Editing a minibinder against a Bacillus preprotein translocase

The starting design is a 70-residue minibinder that meets its target, a Bacillus preprotein translocase (possibly one domain of it), with three strands and a loop. Every complex here is modelled, so the structures and binding outcomes are predictions rather than measurements.

Starting design: GSWVLEVYEGKNYIYIIELTRIKRIPDDDEDHVDYYVVYQIDKETGLQPVVNFFKELEDARALVEELLKQ

Target: MNPHFHSSKSFKRCSCPCPPSSHKPSGPAYGAFWQTEFITVSFGDPFPFNHFGPIAGGVSLLNPTTIQFSQAGDYRVSFISTINTTLNPVFPHIPVMTIFLNNNPLANSQGDFAIQMTNSANNECLQLVGETIVTVPENSTIQLRNNSGFNKQKIVTCDNGINSLELTVTKLSK

Co-folded model of the target and the binder:
């Protein structure tokens, strides 16, 4: 017997998705996550955070790079980063920061944000900003990753002791 | 990289202190930043959220000591 996710005798516990309405979190959900260290992130790697809060509604860090969402919903996902323009980039330097949902990039490049530098200028910092609305399934994860595919480039953040990368998530429906 | 340094078992939770080391300058493997990550593992659910970050191991230990009293 395997009717619609349930067996009464050789029972797998109510096969998912079992609608445990009494355990399902609801209400406002949000979180802010940021990095204050001068760091290098290799191509393909997620950006780590070292501070967070406030958080609510089942939003948390699963590990330093991974934001976990208990509640399904449409979330505004927004980030501001400050990128070092001079430390060992290959030119043109095309840093790409990409939102990954459940280990996949969003369709149609929805979560891909970039800047481009054609040559070394000086010891400056430039902002790379991204914002979009993501439909997040229940019990999902998001990461921000270095997706700089042109020459598989590293991304270096700017300045110690300031907010060099912040990501916020906000559930848009209650 | 990351390394588990210490594990503490409480009544309802397991606490992990993990060292995370991140490279700072691309061409200098000796230049890095370290921080200590405290995880709280719920023994019933297995959920393992990060509960704080610290620059010093002793501050991470102090948090775990306080949490173990609960």
């Amino acid at each position: 017997m395997n009717p619609h996710f349930h067996s009464s005798k050789s029972f797998k516990r109510c096969s998912c998705p079992c609608p445990p309405s009494s355990h399902k979190p609801s209400g406002p959900a949000y979180g802010a996550f940021w990095q204050t260290e001068f760091i290098t992130v290799s191509f393909g790697d997620p950006f780590p955070f070292n501070h967070f809060g406030p958080i609510a509604g089942g939003v948390s860090l699963l590990n330093p790079t991974t934001i976990q969402f208990s509640q399904a919903g449409d979330y505004r996902v927004s980030f501001i980063s400050t990128i070092n323009t001079t430390l060992n980039p290959v030119f043109p330097h095309i840093p790409v920061m990409t939102i990954f949902l459940n280990n996949n990039p969003l369709a149609n490049s929805q979560g891909d944000f970039a800047i481009q530098m054609t040559n070394s200028a000086n010891n400056e910092c430039l902002q790379l900003v991204g914002e979009t609305i993501v439909t997040v399934p229940e019990n999902s994860t998001i990461q921000l990753r270095n997706n700089s595919g042109f020459n598989k480039q590293k991304i270096v953040t700017c300045d110690n002791g300031i907010n060099s990368l912040e990501l916020t998530v906000t559930k848009l429906s209650k | 990289g990351s390394w588990v340094l210490e594990v503490y078992e409480g009544k309802n939770y397991i606490y992990i202190i993990e060292l995370t080391r991140i490279k700072r300058i691309p061409d200098d493997d000796e230049d890095h930043v370290d921080y200590y990550v405290v995880y709280q593992i719920d023994k019933e659910t297995g959920l393992q959220p990060v509960v704080n970050f610290f620059k010093e191991l002793e501050d991470a230990r102090a948090l775990v000591e306080e949490l173990l009293k609960q």

On binder strand 2, Ile22 rests against target Ile39 and Pro48, and Lys23 pairs its backbone with target Thr40. In the next loop, Arg24 forms a salt bridge with target Glu37. Binder strand 3 meets target Glu37, Asn50, Asn63 and Pro64. On strand 4, Val50 pairs its backbone with target Leu61, while Phe53 sits among target Asn50, Phe52, Leu61 and Pro64. Each candidate edits the binder, starting from the best design so far.

Q: Would p.Lys23Gln + p.Val50Ser be predicted to disrupt binding?

A: Yes, severely. Both original residues make backbone hydrogen bonds to the target, and Val50 also lies against target Leu61 and Asn63. The variant cannot be placed reliably. Small, polar serine may cover Leu61 poorly, but neither edit is tested alone.

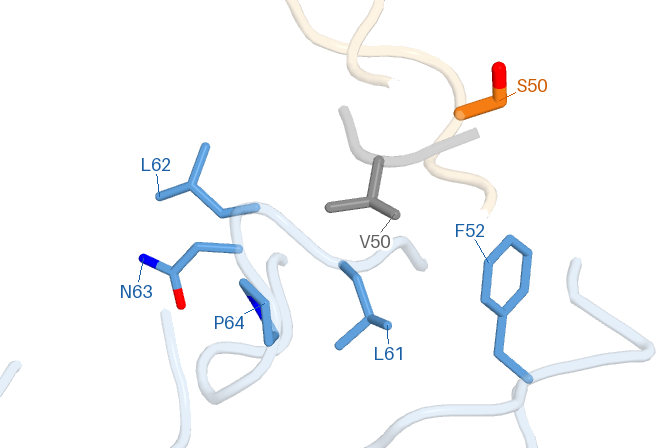
p.Val50Ser on the earlier pose, with the old side chain gray, the new one orange, and target residues such as Leu61 and Asn63 blue. In every panel, a dashed line is a polar contact in that particular model; the text goes by what most predictions agree on, which may be fewer bonds.

Q: Is predicted binding worse or better with p.His32Tyr?

A: Neither; it is about unchanged. Neither ring makes a lasting target contact from this strand 3 position, which probably explains the tie. His32 stays.

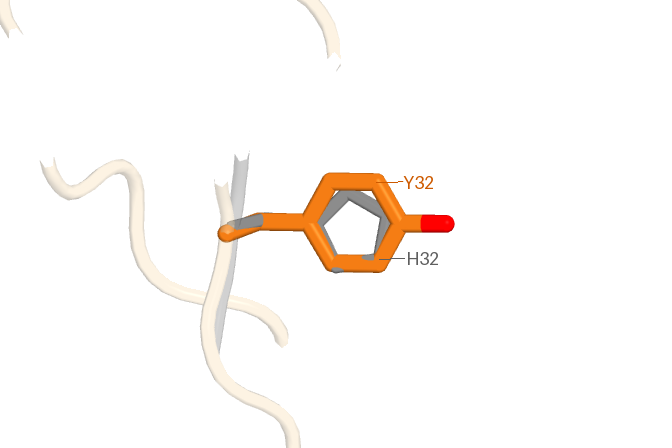
p.His32Tyr, with no target residue near enough to draw.

Q: How does p.Phe53Tyr stack up against the best design so far on modelled binding?

A: Far behind it. Phenylalanine nestles against target Asn50, Phe52, Leu61 and Pro64, whereas the variant finds no dependable placement. The added hydroxyl may be costly to bury in this largely nonpolar patch.

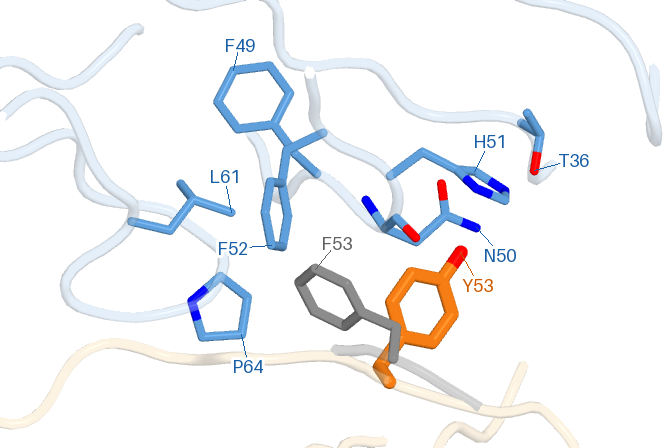
p.Phe53Tyr on the earlier pose, among target Asn50, Phe52, Leu61 and Pro64.

Q: What verdict describes the predicted binding consequence of p.Arg24Leu?

A: Decline. Arginine has a salt bridge to target Glu37 and a backbone hydrogen bond to target Thr40; with leucine, the binder's position becomes uncertain. A branched hydrocarbon plausibly suits these polar neighbours less well than a long, charged side chain.

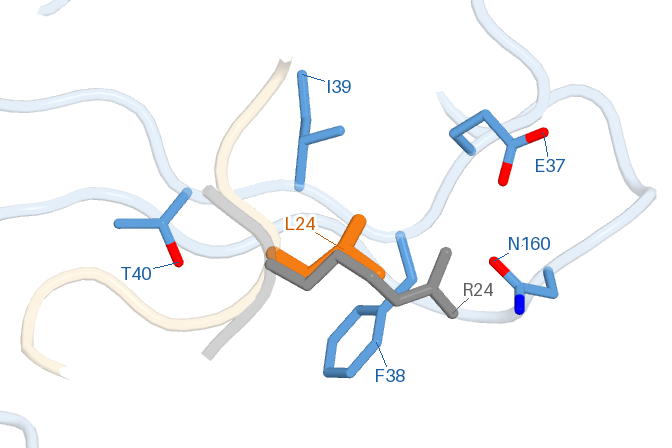
p.Arg24Leu on the earlier pose, near target Glu37, Phe38 and Thr40.

Q: Where is p.Val50Tyr + p.Val51Phe predicted to land relative to the best design so far?

A: Far below it. Val50 fits against target Leu61 and Asn63, and Val51 grazes target Phe52, but the variant has no convincing docked arrangement. Large rings may crowd the paired strands, though either edit could be responsible.

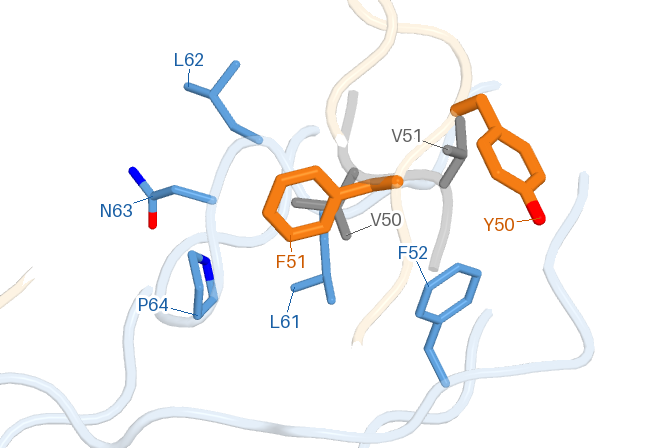
p.Val50Tyr + p.Val51Phe on the earlier pose, beside target Phe52, Leu61 and Asn63.

Q: Would p.Ile22Val be expected to disrupt binding?

A: No, predicted binding looks undisturbed. Valine, one carbon smaller, still reaches the nonpolar target residues Ile39 and Pro48. Binder Arg24 loses its salt bridge to target Glu37, suggesting that this bridge is dispensable. The starting design is retained.

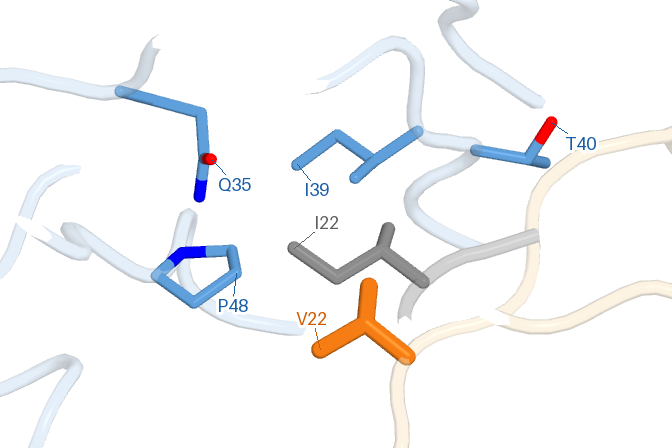
p.Ile22Val beside target Ile39 and Pro48.

Q: Is modelled binding worse or better with p.Thr20Tyr + p.Lys23Pro?

A: Far better, and both edits are carried forward. Threonine only brushes target Pro64, while tyrosine lies against both Pro48 and Pro64, a familiar pairing of aromatic and proline rings. Binder Pro23 keeps the backbone hydrogen bond with target Thr40 and removes a positive charge near target Lys154. Fuller packing, less repulsion and a stiffer backbone could all help, but their shares cannot be separated.

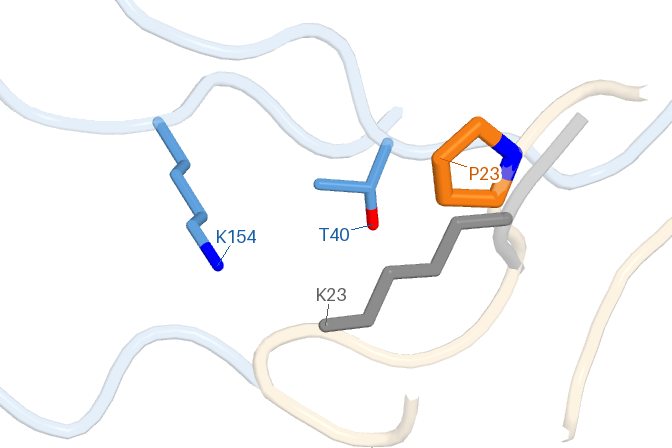
p.Lys23Pro with target Thr40 and Lys154.

Q: How does p.Glu18Val compare with the best design so far on predicted binding?

A: It falls behind. Glutamate's faint contact with target Pro64 disappears, and binder Val37 also loses touch with that proline. The cost may be indirect, since the contacts at position 18 explain little.

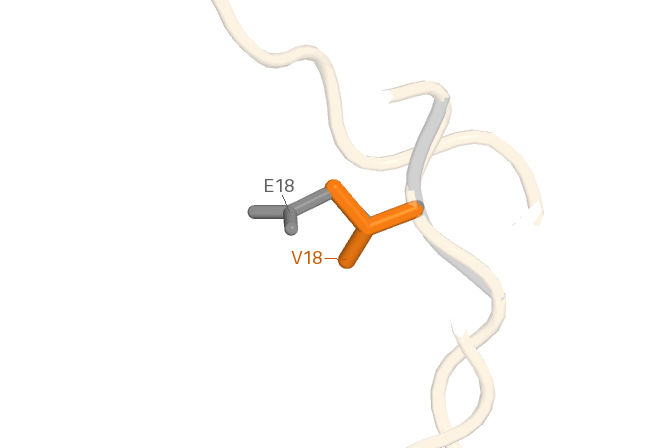
p.Glu18Val, with no target residue within drawing range.

Q: What does p.Pro49Lys mean for predicted binding?

A: Improvement. The gain is large, and the edit is kept. Proline skims target Ser60 and Leu61, and lysine adds only glancing contact with Leu62 and Gln68. However, neighbouring binder Gln48 now rests on target Leu62, hydrogen-bonds to its backbone, and uses its own backbone to bond with target Gln68. Removing proline's constraint probably lets strand 4 settle along the target.

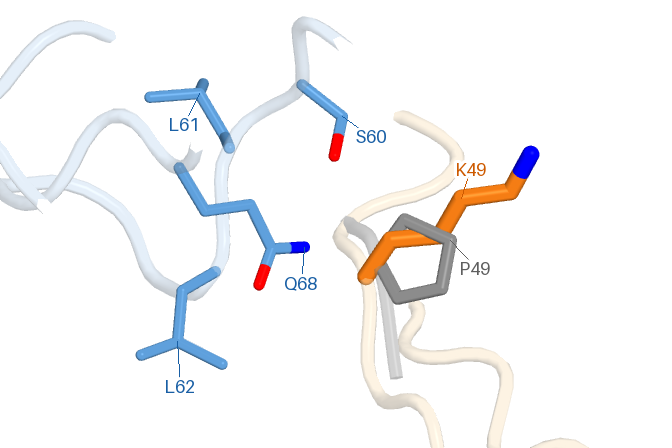
p.Pro49Lys alongside target Ser60, Leu61, Leu62 and Gln68.

Q: On this new background, where does p.Phe53Tyr land relative to the best design so far?

A: Far below it in predicted binding, again. Tyrosine keeps most of phenylalanine's neighbours and trades packing against target Phe49 for a hydrogen bond to its backbone, while binder Val37 loses target Pro64. The new bond apparently fails to repay the cost of accommodating the hydroxyl.

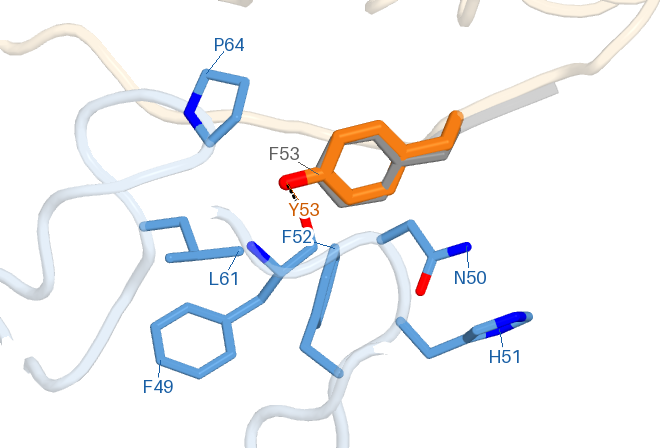
p.Phe53Tyr among target Phe49, Phe52, Leu61 and Pro64.

Q: Would p.Phe53Met disrupt modelled binding?

A: No, it looks about the same. Methionine holds on to target Asn50, Phe52 and Pro64, though not Phe49 or Leu61. Nonpolar bulk seems to matter more here than an aromatic ring. Phe53 stays.

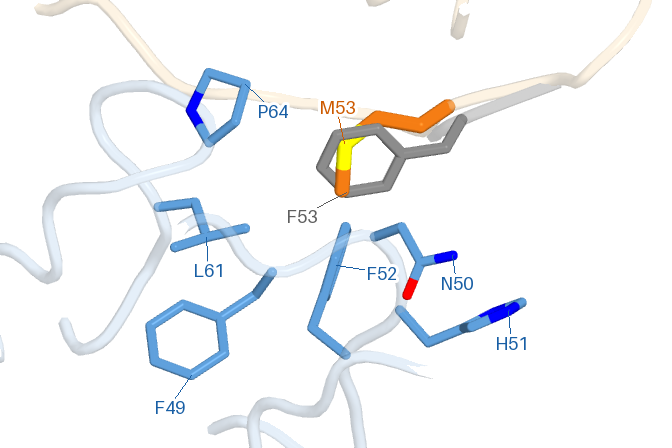
p.Phe53Met among target Asn50, Phe52, Leu61 and Pro64.

Q: Is computed binding worse or better with p.Tyr39Phe?

A: Neither, so Tyr39 remains. Both rings contact target Asn63, and phenylalanine adds Pro64. Binder Ile41 and Phe53 pick up target Phe11 and His51 respectively, while binder Tyr20 loses target Pro48. The hydroxyl at position 39 appears optional.

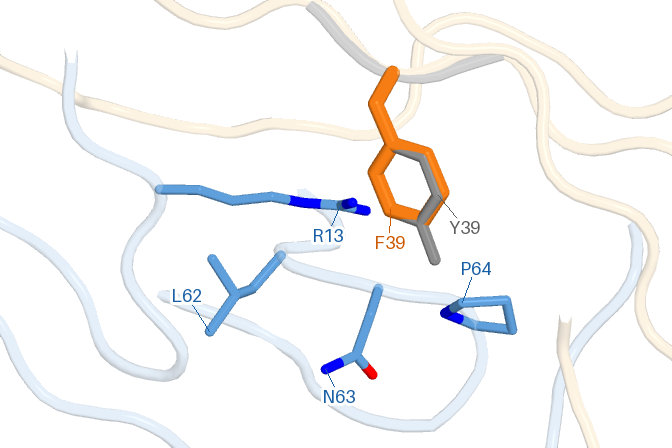
p.Tyr39Phe near target Asn63 and Pro64.

Q: How does p.Leu47Val stack up against the best design so far on expected binding?

A: Roughly level. Leucine only just reaches target Gln68, and valine makes no persistent contact, so there is probably little to lose. The edit is not adopted.

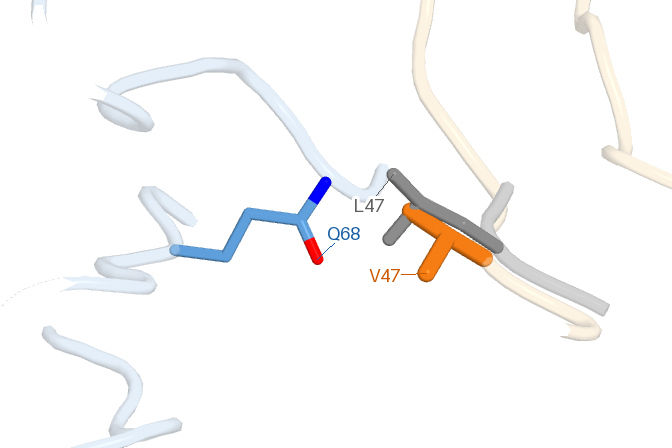
p.Leu47Val near target Gln68.

Q: What verdict sums up the predicted binding effect of p.Arg24Lys + p.Val50Ile?

A: None. Like arginine in this design, lysine leans on target Phe38 and bonds through its backbone to Thr40. Isoleucine preserves valine's contacts with target Leu61 and Asn63 and adds Pro64, which binder Val37 loses. Conserving positive charge and branched nonpolar shape seems to be tolerated, but neither edit is kept.

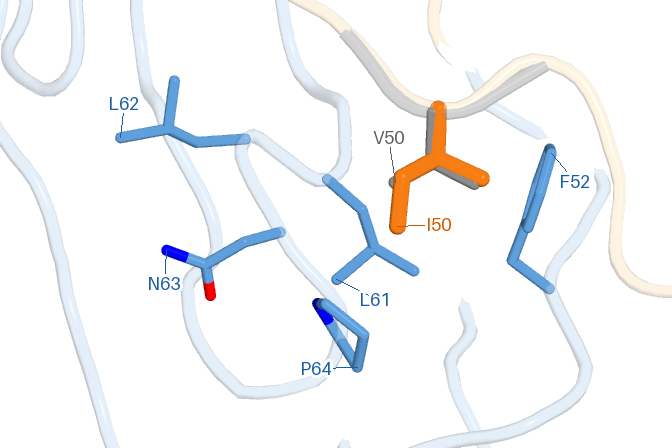
p.Val50Ile beside target Leu61, Asn63 and Pro64.

Q: Where does p.Ile25Ala land in predicted binding relative to the best design so far?

A: Above it, and the edit is carried forward. Isoleucine presses against target Phe38, whereas alanine only grazes Phe38 and Thr40. The binder shifts, and target Lys154 exchanges a salt bridge with binder Asp27 for a hydrogen bond to the backbone of binder Pro26. A smaller side chain may let the loop seat more comfortably.

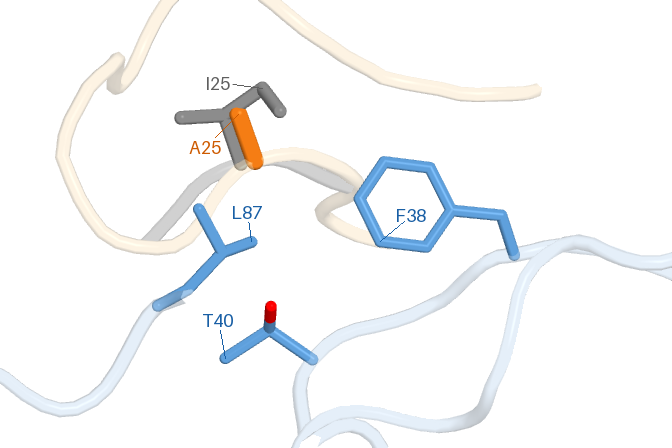
p.Ile25Ala with target Phe38, Thr40 and Leu87.

Q: Would p.Leu47Met be predicted to disrupt binding?

A: No, the prediction hardly moves. Leucine's slight contact with target Gln68 gives way to methionine lying against target Cys18. The binder repositions, bringing its Ile14 against target Phe11 and its Ile16 against target Arg13, which also forms a salt bridge with binder Glu18. These extra contacts bring no evident benefit, and Leu47 stays.

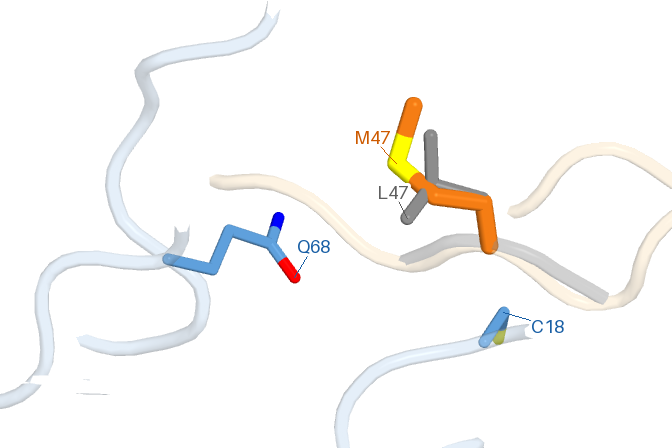
p.Leu47Met with target Cys18 and Gln68.

The best design overall carries p.Thr20Tyr + p.Lys23Pro + p.Ile25Ala + p.Pro49Lys. It is predicted to bind far better than the start, with a confidently modelled interface.

Final design: GSWVLEVYEGKNYIYIIELYRIPRAPDDDEDHVDYYVVYQIDKETGLQKVVNFFKELEDARALVEELLKQ

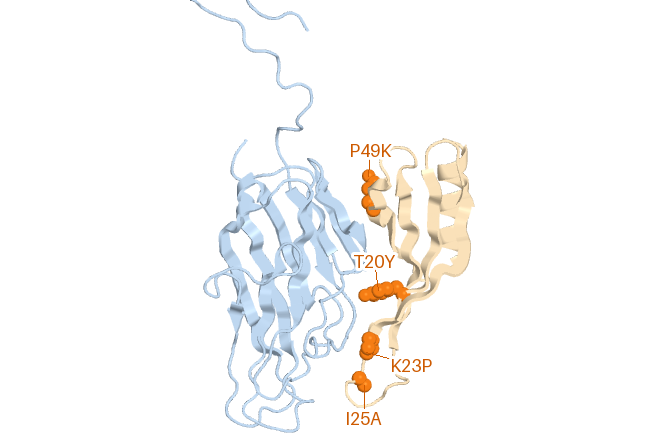
The whole final complex, with the target pale blue, the binder pale orange and side chains that differ from the start as orange spheres.

The predictions favor a binder held by backbone hydrogen bonds in two places: binder positions 23 and 24 with target Thr40, and binder position 50 with target Leu61. Around the first, they favor binder Tyr20 and Pro23 together, isoleucine or valine at 22, a long positive side chain at 24 and a small one at 25. Around the second, they favor lysine over proline at 49, with binder Gln48 reaching target Leu62 and Gln68, valine or isoleucine at 50, and phenylalanine or methionine at 53 against target Phe52 and Pro64.

They disfavor tyrosine at binder position 53 on both backgrounds, leucine at 24, valine at 18, and the paired edits that put serine or tyrosine at 50. The edits tried at 32, 39 and 47 make little predicted difference, even when they add contacts.